Researcher: The target is phosphopantetheine adenylyltransferase from Lactobacillaceae: MSIALFPGSFDPLTNGHLDIIERASLMFDKVVVGVGYNTGKKALFTPEEKLALISEVVSDLPNVEVAIMHGLTVQFMAEIGARFIVRGLRNSKDFEYERDIAGVNSALADVETILLLAKPENQNISSSMVKEIGSMGADNMAKFVPKVVVDALKERLN

The starting design is a 63-residue minibinder: DEFTYEEFIDGLEEELGEIPEEYLALLDRVFRRQLEESGDEEDEEVKSEIYQDMFDRLFGLGD

Where do they meet?

Modeller: The binder's second helix lies against the target helix bearing Y97, D100 and V104. Its third helix and tail reach target T39, G71 to T73, and E98, while its first helix touches L72 and Q75. Every structure and binding effect here is a model's prediction, not a measurement.

Researcher: Binder V30 rests against target D100, and binder R33 forms a salt bridge with it. Would V30E with R33N disrupt binding?

Modeller: Yes, predicted binding is badly disrupted, and the model cannot place the mutant with confidence. Adding an acid beside D100 while removing its positive partner plausibly causes repulsion.

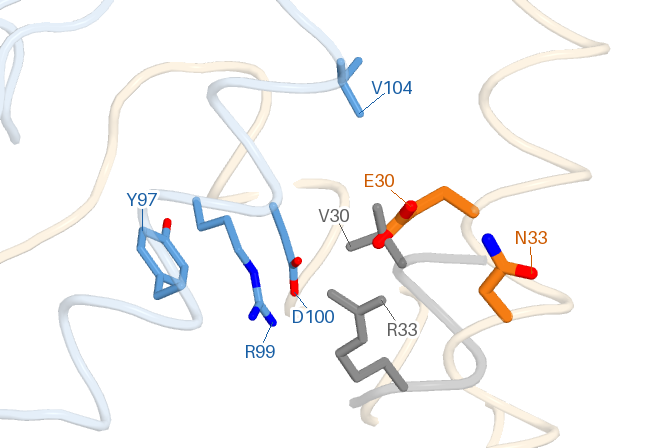
V30E and R33N near target Y97, R99, D100 and V104, with old side chains gray, new ones orange and target residues blue. Each close-up shows one of several predicted models, with close polar atoms joined by dashes; only those that persist from model to model count as bonds in the text.

Researcher: Besides V30 on D100, binder G60 hydrogen-bonds through its backbone to target G71 and T73, and L61 touches target T39. Do V30I, G60A and L61Y improve affinity?

Modeller: No, predicted affinity drops. I30 adds contact with target Y97, but A60 loses the hydrogen bonds and Y61 finds no stable partner. The tail may need glycine's flexibility, though no substitution is isolated.

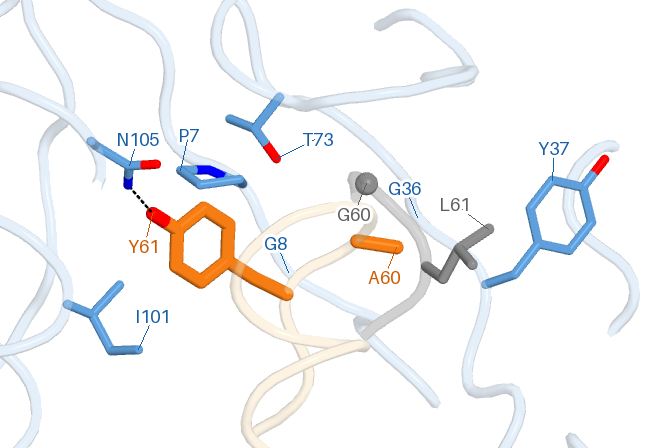
G60A and L61Y near target G36, Y37 and T73.

Researcher: The backbone of binder E15 hydrogen-bonds to target Q75. Is E15L a gain or a loss?

Modeller: A predicted loss. Leucine lies against target L72, but the Q75 bond disappears, so the hydrophobic contact apparently doesn't compensate.

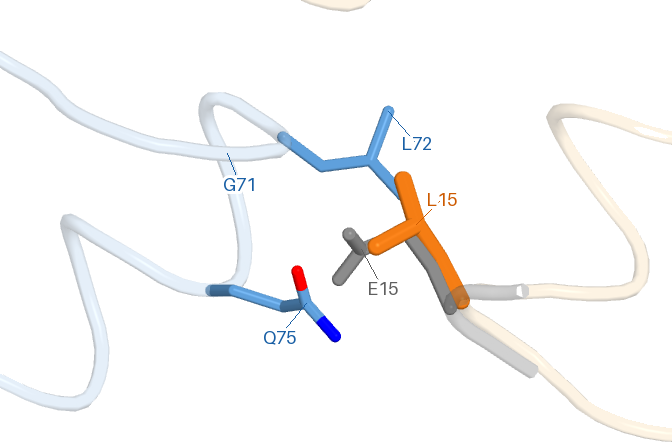
E15L beside target G71, L72 and Q75.

Researcher: What is the verdict on E15D with D56E? E15 holds Q75, and binder D56 hydrogen-bonds to target T39.

Modeller: Unfavourable; computed binding goes down, with no reliable placement. Both charges are conserved, so side-chain length may matter, or aspartate's poorer fit in a helix.

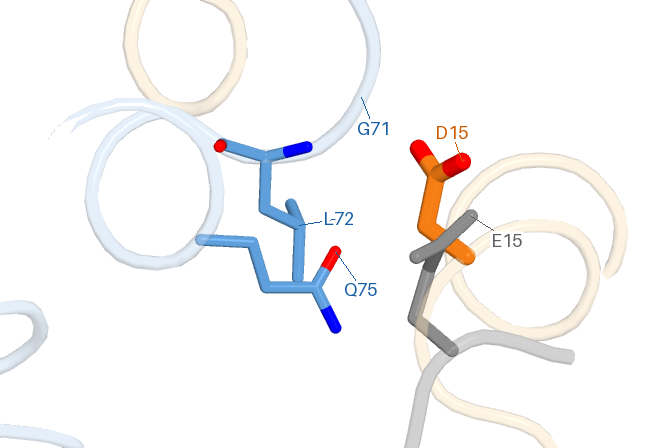
E15D beside target G71, L72 and Q75.

Researcher: Binder L58 hydrogen-bonds through its backbone to target T73. Would L58F disrupt binding when joined by E15D and D56R, at the Q75 and T39 contacts?

Modeller: Yes, severely, in the prediction. The mutant has no dependable pose, so contacts cannot tell us whether added bulk, reversed charge or E15D is responsible.

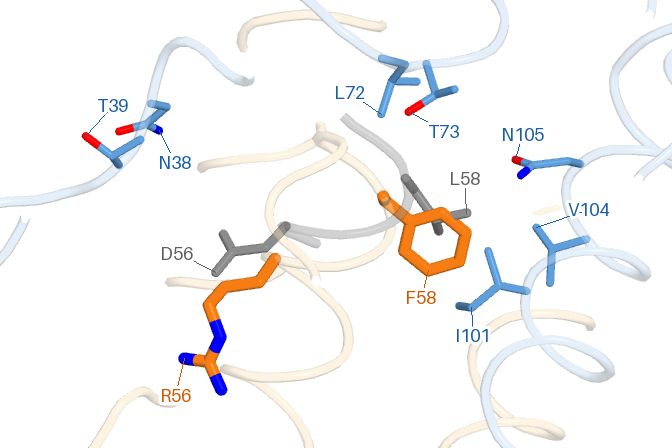
L58F and D56R near target T39, L72, T73 and I101.

Researcher: Binder E37 sits near the like charge of target E96. Does affinity improve with E37N, plus E15I and D56E at those same Q75 and T39 contacts?

Modeller: No, modelled affinity falls. N37 hydrogen-bonds to E96, E56 bonds to target S9 and the T39 backbone, and I15 touches G71 and L72. As with leucine, the Q75 bond is lost, which may outweigh these additions.

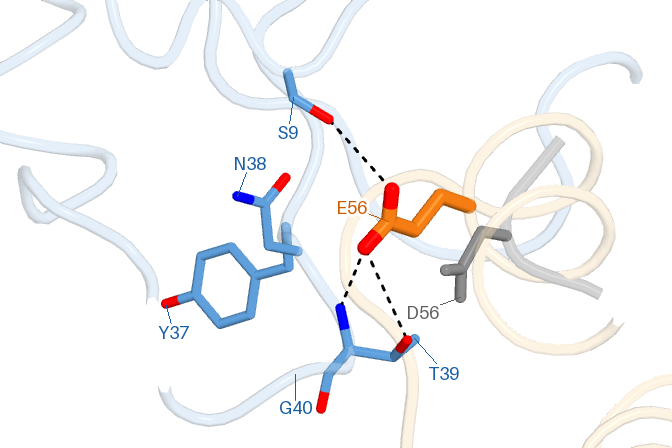
D56E near target S9, Y37, N38 and T39.

Researcher: Binder R33 pairs with D100. R57 lies on target Y97 and I101, pairing with E98 near positive R87, and F59 covers G71 and L72. Are R33M, R57E and F59V a gain or a loss?

Modeller: A loss, by prediction. M33 only grazes D100, while V59 keeps its neighbours. E57 pairs with R87 but faces E98's like charge. This acidic target helix probably prefers the arginines.

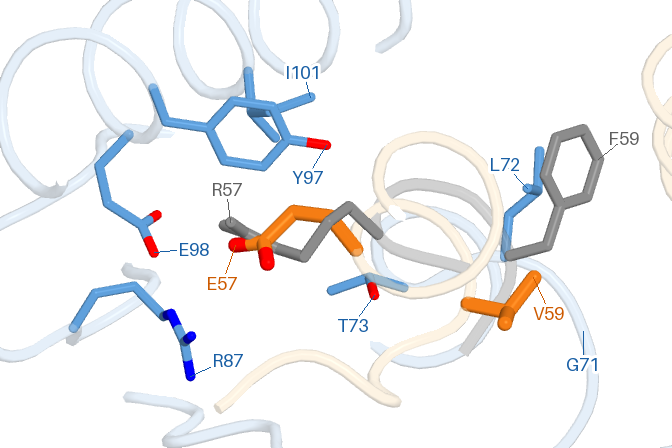
R57E and F59V near target L72, R87, Y97 and E98.

Researcher: Binder D53 just brushes target Y97. How would you judge D53S?

Modeller: Unfavourable; predicted binding declines. Serine gains a hydrogen bond to Y97, so the contacts don't explain the decline.

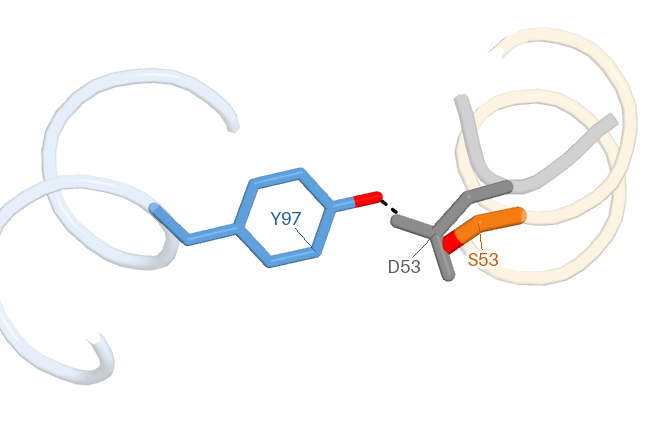
D53S beside target Y97.

Researcher: Binder G62 lies loosely by target G8, S9 and Y37, and D63 by R87. Would G62A with D63L disrupt binding?

Modeller: Yes, binding is predicted to suffer. Both new residues make only glancing contact, L63 near target S9, R90 and S127. Leucine seems ill suited to such polar surroundings.

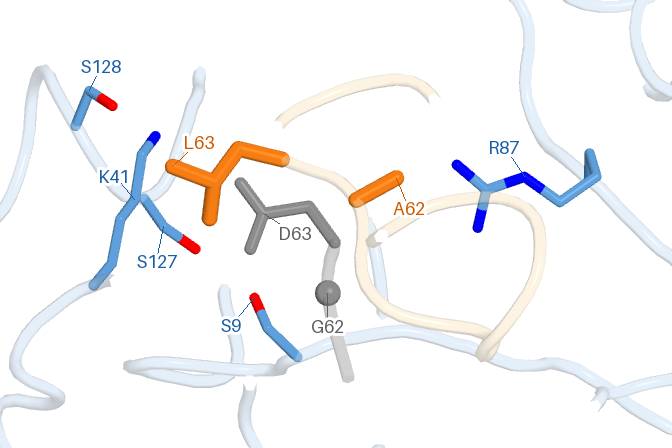
D63L and G62A near target S9, R87 and S127, with the old binder laid onto the new pose.

Researcher: Back at the contact with target D100, does V30A alone improve affinity?

Modeller: No, computed affinity drops. Alanine still touches D100, but may fill the space less well or give the binder's fold less support.

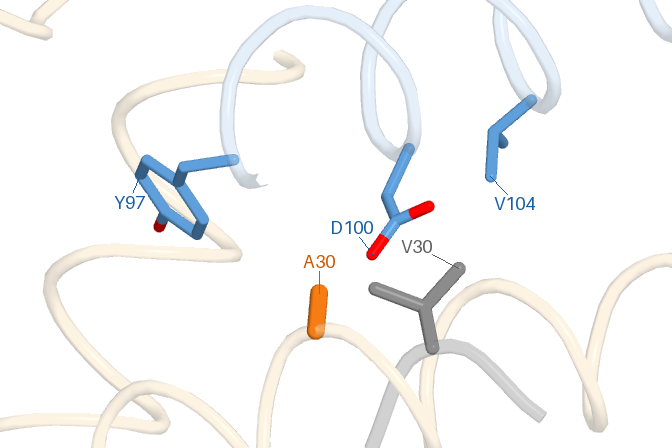
V30A near target Y97, D100 and V104.

Researcher: Binder Q34 leans on target Y97. Would Q34R be a gain or a loss?

Modeller: A predicted gain, and this mutant becomes the best design so far. Arginine stays against Y97, hydrogen-bonds to its backbone and forms a salt bridge with D100. A long, positive side chain likely suits an aromatic ring beside an acid. At the tail, binder D63 now pairs with target R90.

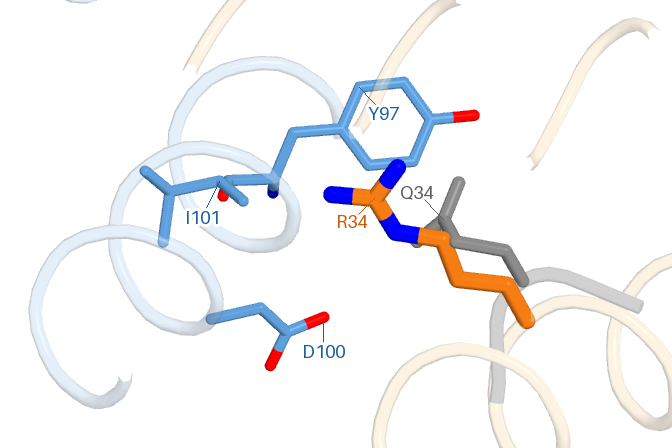
Q34R beside target Y97, D100 and I101.

Researcher: With R34 in place, binder Y23 touches target A107 and L108 and hydrogen-bonds to the A107 backbone. What verdict does Y23F get?

Modeller: Neutral; predicted binding is about flat, so the substitution isn't kept. Phenylalanine sits on target V104 and L108, suggesting the hydroxyl is dispensable on this hydrophobic patch.

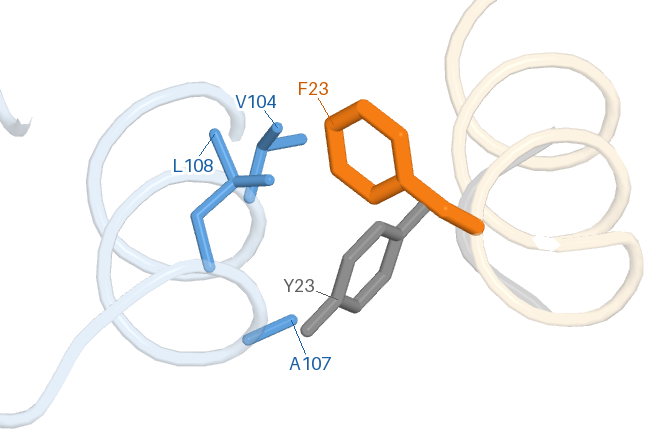
Y23F near target V104, A107 and L108.

Researcher: Would Y23F, at that same patch, disrupt binding alongside E7D and I50V? Neither binder E7 nor I50 consistently touches the target.

Modeller: No, it enhances predicted binding, and all three join Q34R in the best design so far. F23 covers V104, A107 and L108, and binder L16 gains contact with L108. D7 and V50 still lack steady contacts. Since Y23F alone is neutral, they may help indirectly, perhaps by adjusting how the helices sit.

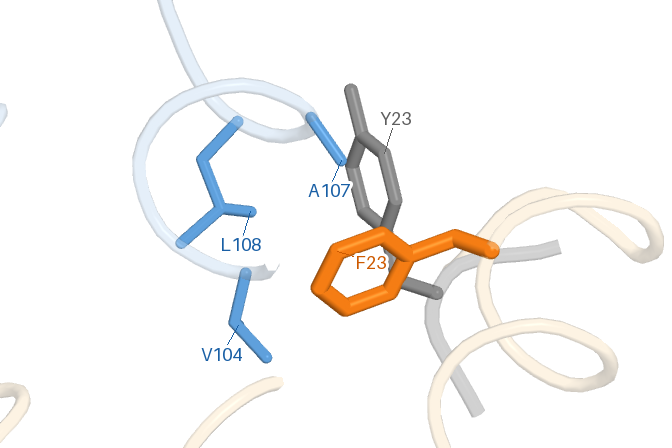
Y23F, in the triple mutant, near target V104, A107 and L108.

Researcher: Binder E15 now touches L72 as well as Q75, R57 pairs with E98, and L61 rests on target G36 and N38. Do E15K, R57N and L61F improve affinity?

Modeller: No, predicted affinity falls sharply. K15 keeps its contacts and F61 adds target Y37. N57 stays on Y97 and I101 but loses the E98 salt bridge. That is a plausible cause, consistent with R57E, though neither substitution appears alone.

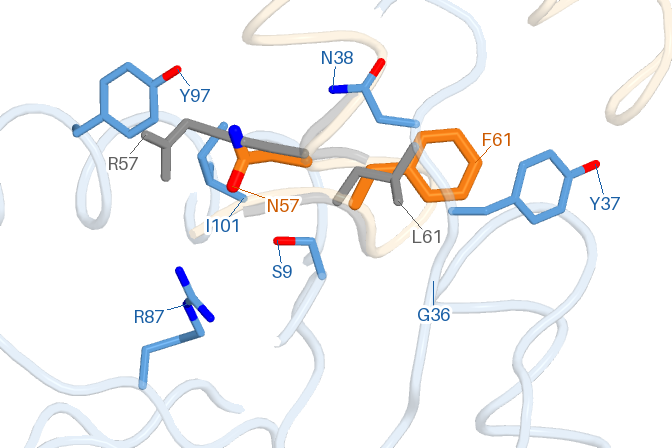
R57N and L61F near target G36, Y37, N38, Y97 and I101.

Researcher: Binder L16 nestles against target L72 and L108, while L26 skims G103, V104 and A107. Is L16A with L26F a gain or a loss?

Modeller: A modelled loss. F26 settles onto G103 and V104, but A16 hardly reaches L72 and leaves L108. Losing that hydrophobic bridge probably costs more than the ring adds.

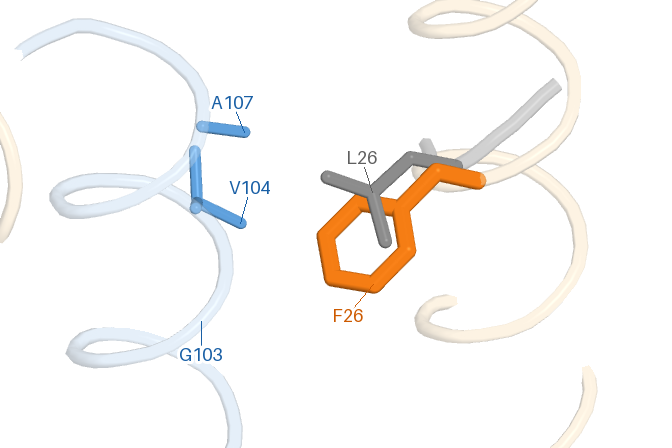
L26F near target G103, V104 and A107.

Researcher: Binder M54 lies on target D100, I101 and V104. D63 pairs with R90 and hydrogen-bonds to H17 and S127. Your verdict on M54W with D63Y?

Modeller: Strongly unfavourable; computed binding goes far down. W54 adds Y97, while Y63 shifts to target P7, G8, S9 and R87, abandoning the aspartate's partners. Either that loss or tryptophan's bulk could be responsible.

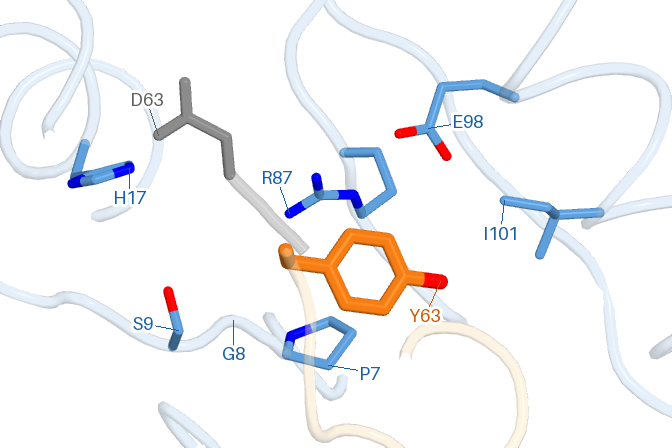
D63Y near target P7, G8, S9 and R87.

Researcher: Would L16P with D63E disrupt binding, given L16's hold on L72 and L108 and D63's on R90, H17 and S127?

Modeller: Yes, predicted binding is heavily disrupted. P16 loses both hydrophobic contacts, and its neighbour E15 releases Q75, perhaps because proline distorts the helix. E63 still reaches H17 and S127 but loses the R90 salt bridge despite keeping its charge.

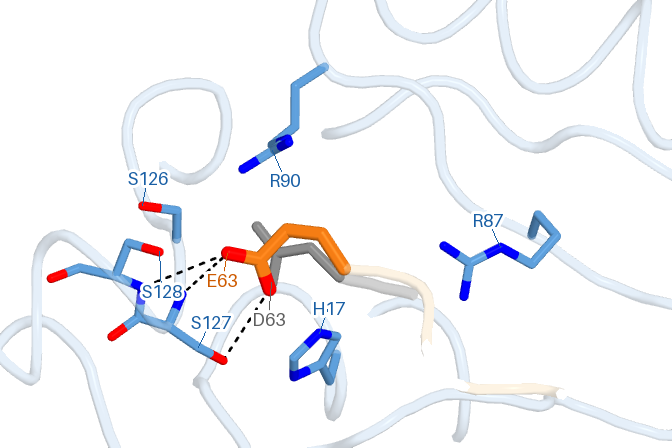
D63E near target H17, R90, S126 and S127.

Researcher: At the contact with target G36 and N38, does binder L61M improve affinity?

Modeller: No, predicted affinity drops. Methionine keeps both contacts, and its backbone adds a hydrogen bond to target S9. The contacts leave this result unexplained.

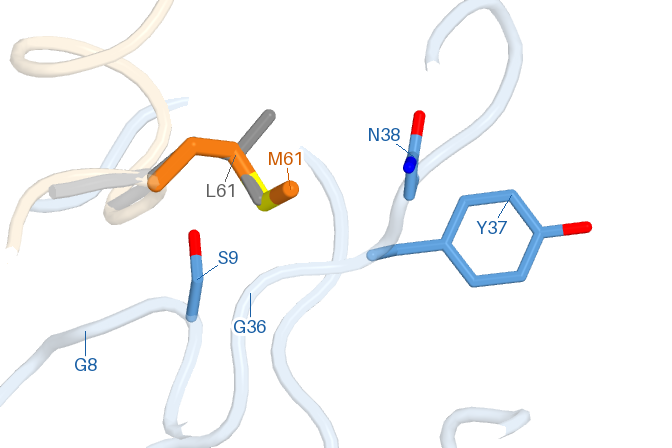
L61M near target S9, G36 and N38.

Researcher: Binder Y5 has no lasting target contact, and the backbone of G62 hydrogen-bonds to target S9. Are Y5R and G62S a gain or a loss?

Modeller: A predicted gain, and both are kept. S62 retains the S9 bonds and adds one to target R87, while R5 has no steady partner. A small hydroxyl plausibly secures the tail, though Y5R could contribute indirectly.

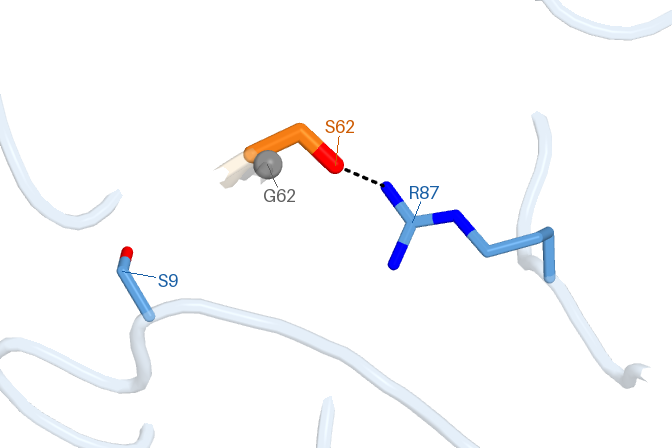
G62S beside target S9 and R87.

Researcher: Which design is best overall?

Modeller: That last mutant, carrying Y5R, E7D, Y23F, Q34R, I50V and G62S. It is predicted to bind far better than the start, with a confidently modelled interface. Its sequence is: DEFTREDFIDGLEEELGEIPEEFLALLDRVFRRRLEESGDEEDEEVKSEVYQDMFDRLFGLSD

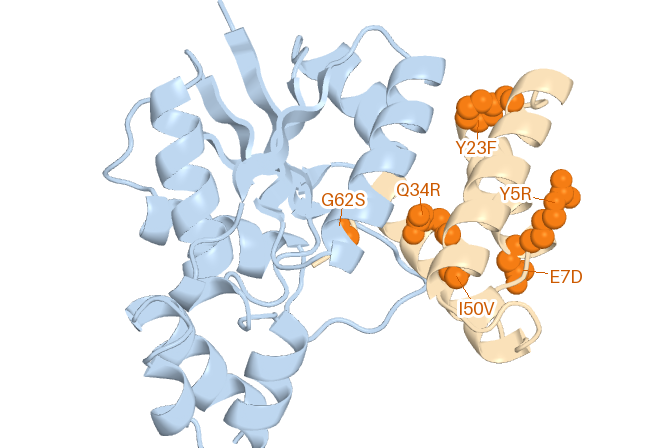
The final complex, with the target pale blue, the binder pale orange and side chains that differ from the start as orange spheres.

Researcher: What does this target want from a binder?

Modeller: The predictions favour positive charge along the target's acidic helix: binder R33 and R34 at D100, R34 also at E96, and R57 at D94 and E98. Q34R is the clearest case, since it stands alone.

They favour hydrophobic cover for target L72, I101, V104 and L108, from binder L16, F23, L27, M54, L58 and F59, with tyrosine about as good as phenylalanine at 23. In the tail, they favour G60 for backbone hydrogen bonds, L61 against target G36 to N38, a small polar S62 by S9 and R87, and D63 by R90 and S127.

Single substitutions argue for keeping binder E15, V30, D53 and L61. Combined ones, less conclusively, warn against removing the arginines, placing an acid near target D100, putting alanine or proline at binder 16, or enlarging 60 and 63. An extra contact alone is no assurance of better predicted binding.